The target is the chemotaxis protein CheW from Spirochaetota.

Target sequence: MSTDAENQYVAFKLGNEEYGVKILSVQEIYSLPVLTRIPNTPPFIKGVINLRGDVIPIIDLRTKFNMEHQETGKNSVIIVAKTGAEEKNLKTIGMVVDTVSDVLTFSRDNIQDMPEFSSGINTRYIEKMGKIGDRLVILLNLEKLLSLEELTQIDSISRK

Starting binder, a 63-residue minibinder: MSKEDEQIKILAKRLIKQLDEKEPDFDDDIEEIFEQLKEDIDKIDPDDIYEIFNLLLRLFRAA

This is the structural model for those sequences.
Amino acid sequence: MSTDAENQYVAFKLGNEEYGVKILSVQEIYSLPVLTRIPNTPPFIKGVINLRGDVIPIIDLRTKFNMEHQETGKNSVIIVAKTGAEEKNLKTIGMVVDTVSDVLTFSRDNIQDMPEFSSGINTRYIEKMGKIGDRLVILLNLEKLLSLEELTQIDSISRK
Amino acid sequence: MSKEDEQIKILAKRLIKQLDEKEPDFDDDIEEIFEQLKEDIDKIDPDDIYEIFNLLLRLFRAA
Repeated sequence: MSTDAENQYVAFKLGNEEYGVKILSVQEIYSLPVLTRIPNTPPFIKGVINLRGDVIPIIDLRTKFNMEHQETGKNSVIIVAKTGAEEKNLKTIGMVVDTVSDVLTFSRDNIQDMPEFSSGINTRYIEKMGKIGDRLVILLNLEKLLSLEELTQIDSISRK
Repeated sequence: MSKEDEQIKILAKRLIKQLDEKEPDFDDDIEEIFEQLKEDIDKIDPDDIYEIFNLLLRLFRAA
């Protein structure tokens, strides 16, 4: 049983696909600044930013999701959010998205579990899909977005 | 105002509407801020629109 805020999502686009993350996990959004690149980081790390003295890794979701690489446009947005398996030890990351498209509320009537995909997709962070009108919004589970190994790699980058 | 800023302003207005519809139990100081924001959203300096959106995100967490 969720409060109204727990049923609300910030929706965003990557190419033709629309995704959502829980609004309570979203800390801030920014227009995409010039990122500081760090050599020898995992491919899904696009760079870092300095946010009020903290070094925040910026995740390239296209690379994380094995999507075709497209040049980041001038309208790109960074979504800063908390992620991780344990609520007491959440990590702050940024995610580059093409645009923030909506703020949506879903109920049980328009959320469903994602069908199991057998085509080699190991996508435990894509658990639900919301439907509003003709729109299908893939709802990401930020707790599961990064593996323990990936979280460890991010810790070594951000020194937090 | 850029196209991106216009989009964020549209979403800020949606956040205000959604938050208002939830009838949140804010303390007096936060309620005053929220009421002022509802009155002023159309007058917000474009340079501040991301800051206002981020304020609304904080209000959602407080609701």

None of these binders has been made or tested, and every structure and binding effect is a computed prediction.

## Design 1: R14K and L15F

Do R14K and L15F, in the binder's first helix, weaken its interaction with CheW?

Prediction: Yes, they weaken it. K14 keeps the arginine's salt bridge to target D102 and adds a hydrogen bond to the backbone of target V103. But L15 rested against that valine, and the larger F15 meets target I23 instead. Binder Q18 also stops packing against V103, so poorer coverage of the valine may be the cost. The starting design remains the current lead.

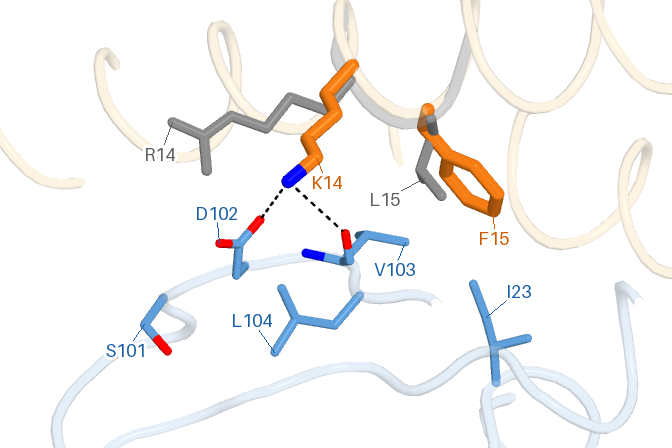
R14K and L15F near target I23, D102 and V103, with old side chains in gray, new ones in orange and target residues in blue. Dashes in these pictures mark polar contacts in a single prediction; the text counts only contacts that most of the models share.

## Design 2: I10Y and L11M

If I10Y and L11M, both in helix 1, were the only differences from the current lead, would binding stay the same?

Prediction: No, it would increase. I10 had no stable contact, whereas Y10 reaches target D102. Like the leucine before it, M11 lies along the target strand from V100 to D102, but its longer, flexible side chain also reaches V103. Fuller coverage of this strand may outweigh the contacts lost by binder Q7, I8 and Q18. Both replacements enter the current lead, with the credit undivided.

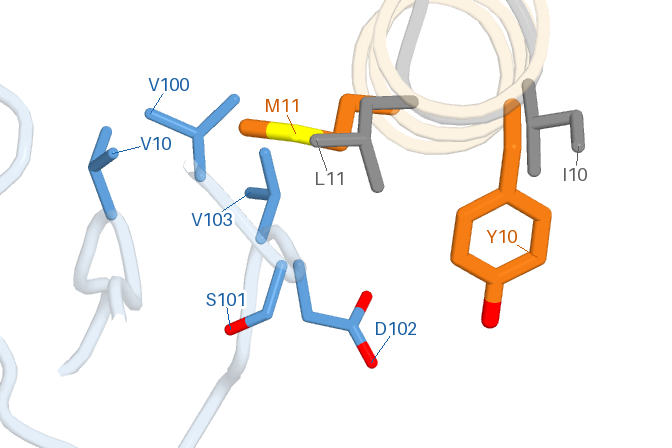
I10Y and L11M with target V100, S101, D102 and V103.

## Design 3: E4Q

Is E4Q, near the start of helix 1, deleterious to binding?

Prediction: No, it is advantageous. The glutamate only grazed the target. Glutamine settles against target N75, V77 and T99 and hydrogen-bonds to the backbone of V100. The two side chains are similar in size, but a neutral amide is easier to bury and can donate hydrogen bonds, which probably explains the gain. E4Q joins the current lead.

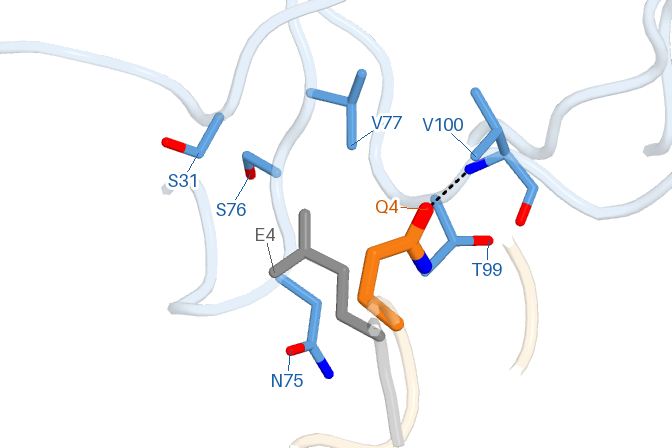
E4Q with target N75, V77, T99 and V100.

## Design 4: Q4H and R14Y

Do Q4H and R14Y, both in helix 1, give better affinity than the current lead has?

Prediction: No, poorer affinity. H4 occupies the glutamine's site, trading the hydrogen bond to target V100 for bonds to T99 and the N75 backbone. Y14 bonds to target Q8 and T105 and leans on V103, but an uncharged tyrosine cannot keep the salt bridge to D102. That loss is a plausible cause, though either replacement could be responsible.

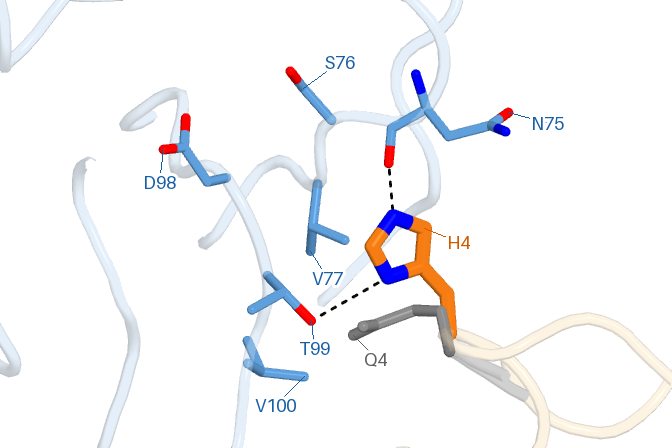
Q4H with target N75, V77, T99 and V100.

## Design 5: Y50F and F53Y

What is the verdict on Y50F and F53Y, which move a hydroxyl between rings in helix 3?

Prediction: Strongly detrimental. F50 still covers target I29, Y30 and S31. Y53 stays against target I29 but loses the phenylalanine's contact with V103, perhaps because a hydroxyl is unwelcome between these hydrophobic side chains. Binder Q4 also shifts away from target T99 and V100. The contacts only partly explain so large a drop.

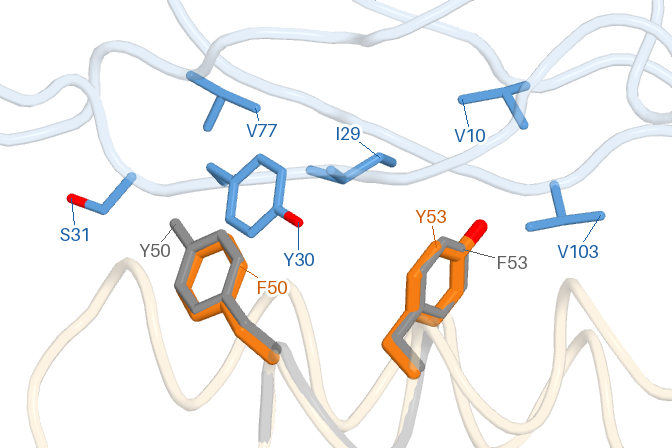
Y50F and F53Y with target I29, Y30, S31 and V103.

## Design 6: D47E

Is D47E, in helix 3, likely to strengthen binding?

Prediction: No, it is probably neutral. Neither side chain makes lasting contact with CheW, and the replacement keeps the negative charge while adding only a methylene. The current lead keeps D47.

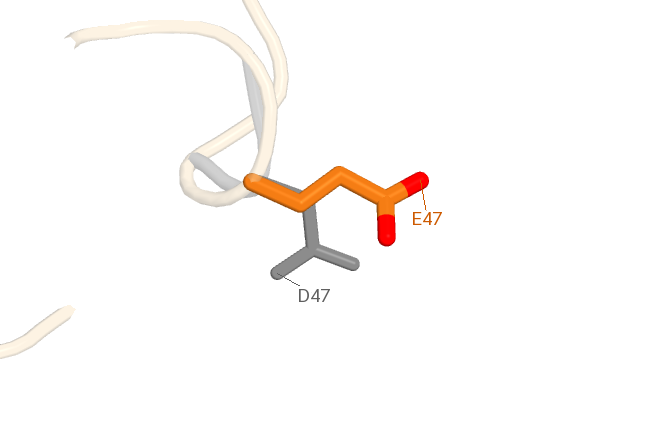
D47E, with no target residue close enough to be drawn.

## Design 7: E6R

Does E6R, in helix 1, weaken the interaction?

Prediction: No, the interaction is essentially unaffected. The charge reverses, but neither glutamate nor arginine engages the target, so there is apparently no partner to gain or lose. E6 stays.

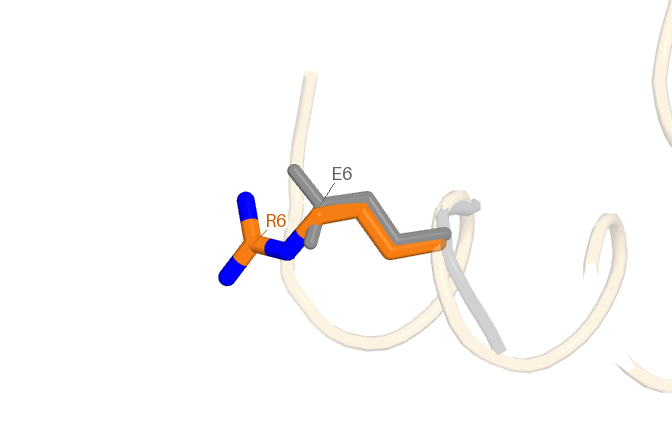
E6R, with no target residue near enough to appear.

## Design 8: Q4S

If Q4S, in helix 1, were the only difference from the current lead, would binding stay the same?

Prediction: No, it would decrease. Serine touches target N75 and hydrogen-bonds to it through the binder's backbone, but gives up the glutamine's contacts with V77, T99 and V100. Binder I8 also comes away from target I29. Serine seems too short to span this site.

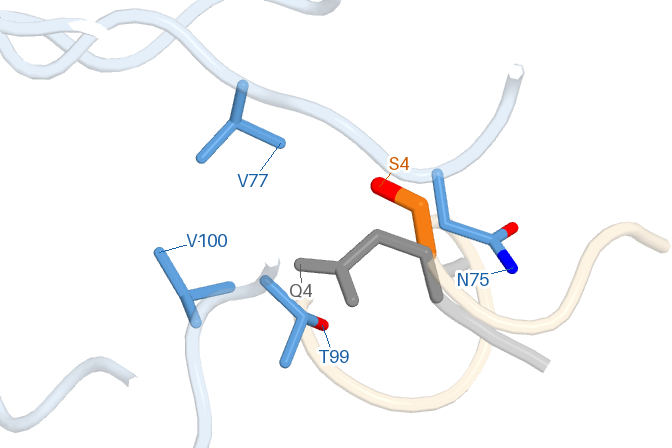
Q4S with target N75, V77, T99 and V100.

## Design 9: Q4I and R61H

Are Q4I in helix 1 and R61H in helix 3 deleterious to binding?

Prediction: No, together they are neutral. I4 keeps the packing against target N75 and V77 but loses T99 and the hydrogen bond to V100. R61 bonded to the backbone of target V26 and Q27, while H61 bonds to that of I23 and V26 and rests on L24. Binder Y10, Q18 and L57 also pick up contacts, so gains may offset losses. Neither replacement is kept.

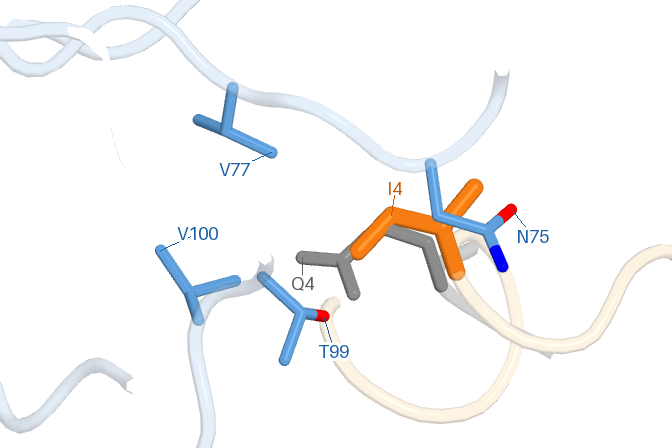
Q4I with target N75, V77, T99 and V100.

## Design 10: Q4R and Q7R

Do Q4R and Q7R, a turn apart on helix 1, give better affinity than the current lead has?

Prediction: No, poorer affinity. R7 reproduces the glutamine's packing and hydrogen bond at target S101. R4 still touches target N75 and V77, but leaves T99 and V100 and bonds to the backbone of K74. Neither arginine finds a salt bridge, so the added charge may be costly to bring into the interface.

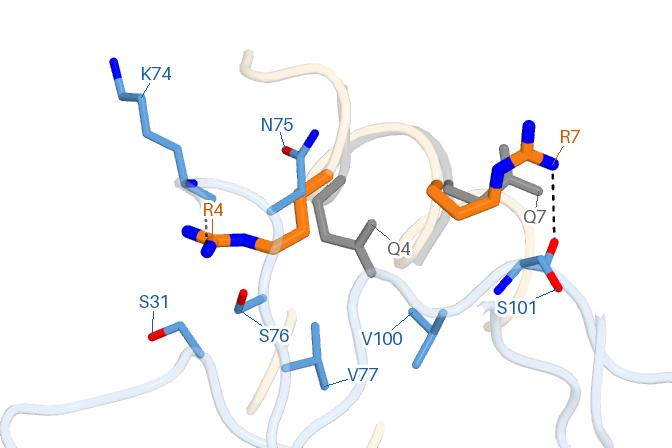
Q4R and Q7R with target K74, N75, V77, V100 and S101.

## Design 11: L15F and L57T

What is the verdict on L15F in helix 1 together with L57T in helix 3?

Prediction: Strongly detrimental. F15 again exchanges target V103 for I23. The small, polar T57 gives up the leucine's packing on target I23 and bonds to the backbone of Q27, which binder R61 lets go of. A hydrogen bond appears to be poor compensation for disturbing both leucines. L15F has now featured in two predicted losses, though never alone.

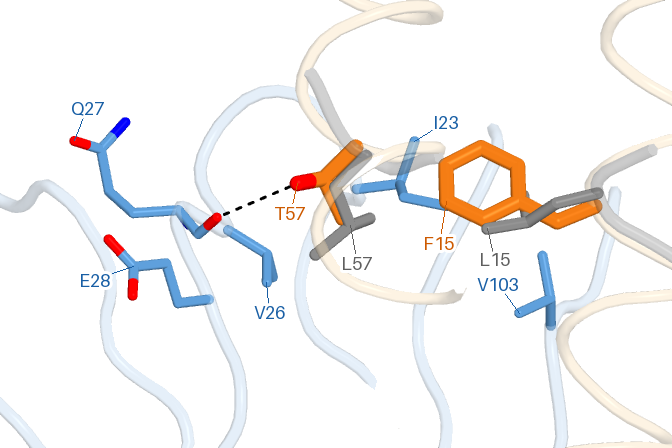
L15F and L57T with target I23, Q27 and V103.

## Design 12: Y10F

Is Y10F, in helix 1, likely to strengthen binding?

Prediction: No, it is probably neutral. In the current lead, Y10 only brushes target D102, and phenylalanine does the same. The hydroxyl seems to contribute little, and Y10 stays.

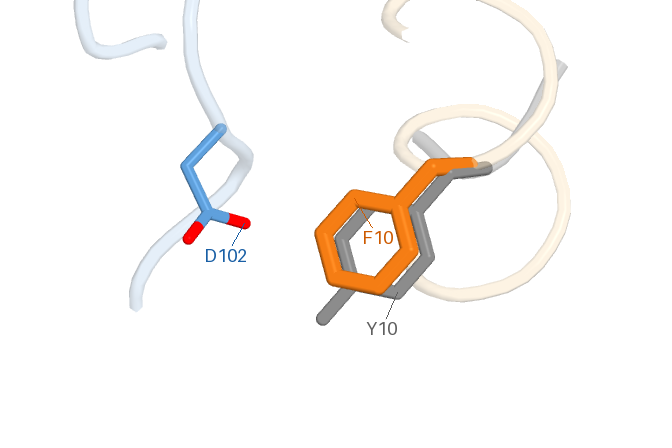
Y10F beside target D102.

## Design 13: M11S and R61N

Do M11S in helix 1 and R61N in helix 3 weaken the interaction?

Prediction: No, it is essentially unaffected. Where methionine covered target V100 through V103, serine touches only D102 and bonds to its backbone. N61 loses the arginine's bonds to target V26 and Q27 and makes only glancing contact. New hydrogen bonds from binder Q4 and Q18 may compensate, but the contacts do not fully explain this tolerance. The current lead is unchanged.

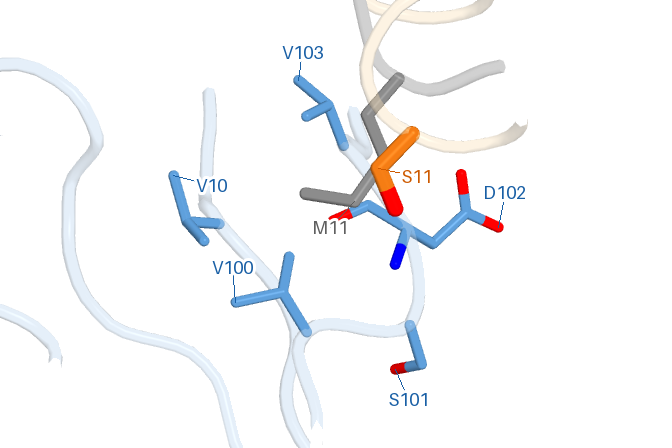
M11S with target V100, S101, D102 and V103.

## Design 14: I8E and Y50F

If I8E in helix 1 and Y50F in helix 3 were the only differences from the current lead, would binding stay the same?

Prediction: No, it would fall sharply. I8 nestled against target I29 and V100, a hydrophobic patch ill suited to a carboxylate, and E8 makes no stable contact. Binder Q4 also loses target V77, T99 and V100. F50 keeps the tyrosine's contacts and adds target V77. This points toward I8E, but Y50F was also part of design 5's large drop and cannot be cleared.

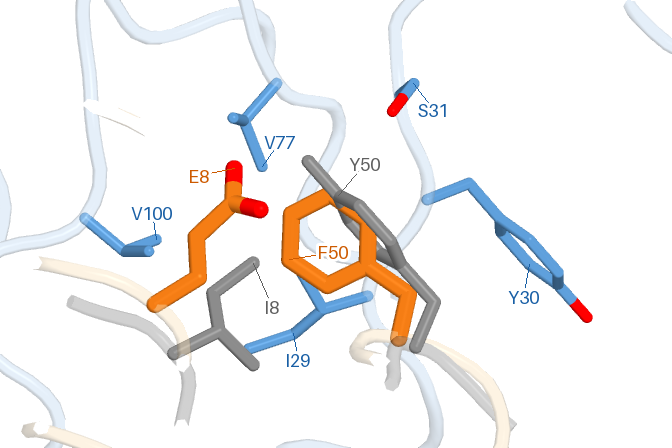
I8E and Y50F with target I29, Y30, S31, V77 and V100.

## Design 15: Y50R and F53G

Are Y50R and F53G, both in helix 3, deleterious to binding?

Prediction: Yes, severely. Y50 covered target I29, Y30 and S31, while F53 spanned I29 and V103. The new design cannot be placed reliably on CheW, so its contacts are unknown. Removing both rings probably strips away central packing, and glycine may also destabilize the helix.

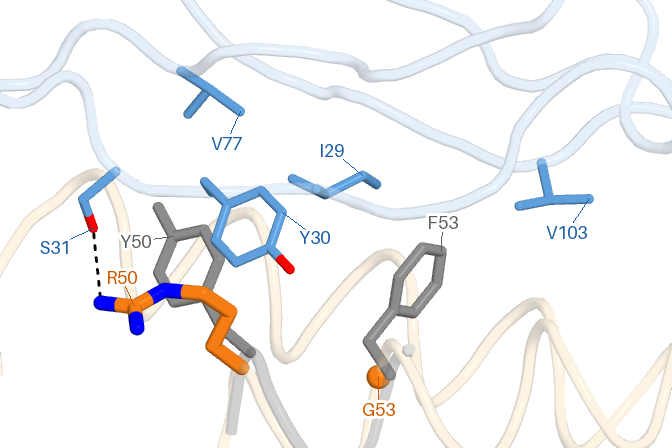
Y50R and F53G with target I29, Y30, S31 and V103.

## Design 16: R14K and Q18L

Do R14K and Q18L, both in helix 1, give better affinity than the current lead has?

Prediction: Yes, better affinity. K14 preserves the salt bridge to target D102, bonds to the backbone of V103 and packs against that valine. L18 gives up the glutamine's hydrogen bond to target Q8 and only skims Q8, V103 and T105. Unlike in design 1, the lysine comes with L15 intact, which may let both residues cover V103. Neither replacement is tested alone, and both enter the current lead.

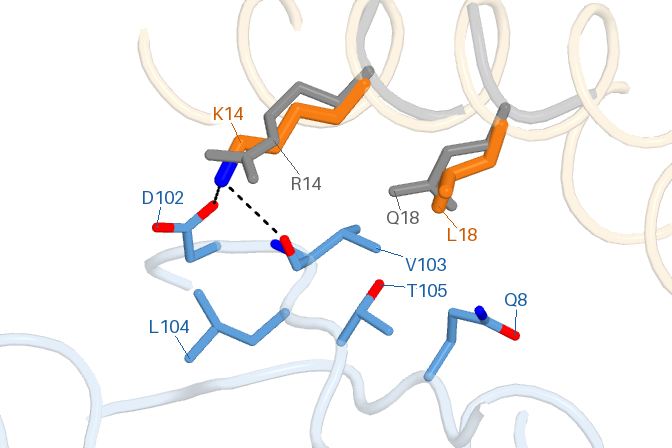
R14K and Q18L with target Q8, D102, V103 and T105.

## Design 17: Q4Y and R61K

What is the verdict on Q4Y in helix 1 with R61K in helix 3?

Prediction: Detrimental. Y4 touches target N75 and T99 but loses V77 and the hydrogen bond to V100. K61 keeps a bond to the target V26 backbone while moving from Q27 to L24. Binder I8, L15 and F53 all lose some hydrophobic packing. Since earlier designs tolerated changes at position 61, the bulky tyrosine is the likelier cause, though that is unproven.

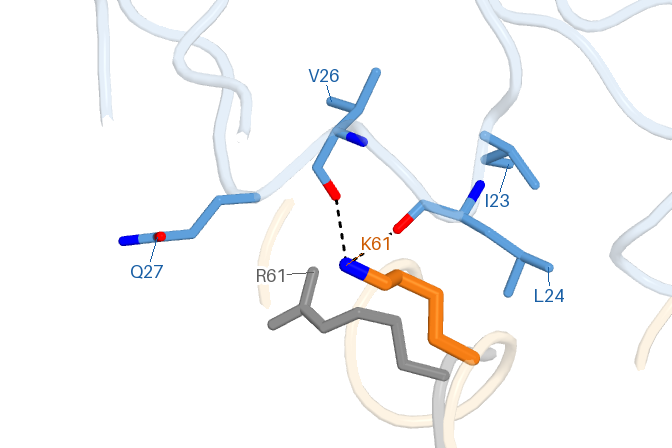
R61K with target I23, L24, V26 and Q27.

## Design 18: F60L

Is F60L, near the end of helix 3, likely to strengthen binding?

Prediction: No, it is probably neutral. F60 lay against target Q8, I23 and L24. Leucine holds on to I23 and picks up target A5, while binder L15 slips off I23. A smaller hydrophobic side chain seems adequate here, but with no gain predicted, F60 stays.

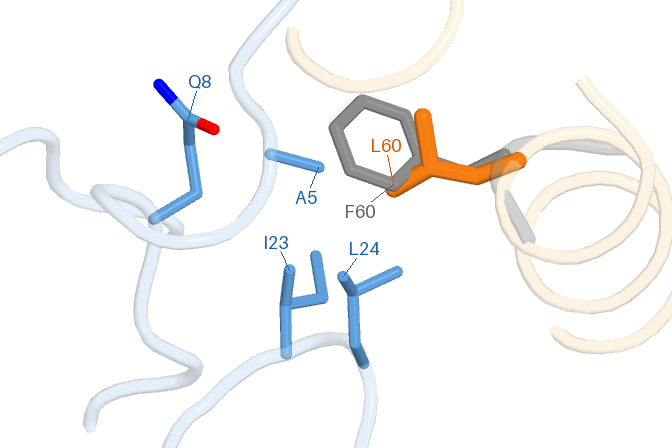
F60L with target A5, Q8, I23 and L24.

## What the predictions favor

The best design overall is design 16, which carries E4Q, I10Y, L11M, R14K and Q18L. It has a confidently modelled interface and is predicted to bind far better than the starting design.

Final binder: MSKQDEQIKYMAKKLIKLLDEKEPDFDDDIEEIFEQLKEDIDKIDPDDIYEIFNLLLRLFRAA

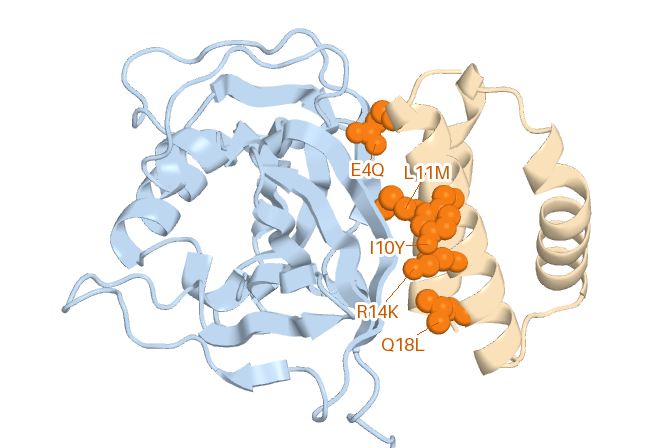
The final complex, with CheW in pale blue, the binder in pale orange and the side chains that differ from the start as orange spheres.

The predictions favor a binder whose first and third helices cover target I23, I29, V100 and V103 with hydrophobic side chains. That means keeping isoleucine at binder position 8, leucines at 15 and 57, tyrosine at 50 and phenylalanine at 53. Every design that alters these is predicted to bind less well, although each changes two residues at once. Position 60 accepts leucine or phenylalanine.

Around that core, the models favor polar side chains that reach the target's backbone. Glutamine at binder position 4 has the clearest support, beating both glutamate and serine in single replacements. Binder Q7 and N54 bond to target S101 and I29, though their importance is not tested in isolation. Position 14 appears to want a positive charge for target D102, and does best as lysine alongside L18.

Binder positions 11 and 61 contact the target as methionine and arginine but tolerate some alternatives in paired replacements. Position 10 takes either tyrosine or phenylalanine, and the changes tried at 6 and 47 make no predicted difference. The changes to avoid are charged or polar groups in the hydrophobic core, extra bulk at 15, loss of the rings at 50 and 53, and a very short side chain at 4. Histidine, arginine and tyrosine at 4 also appear only in designs predicted to bind more weakly.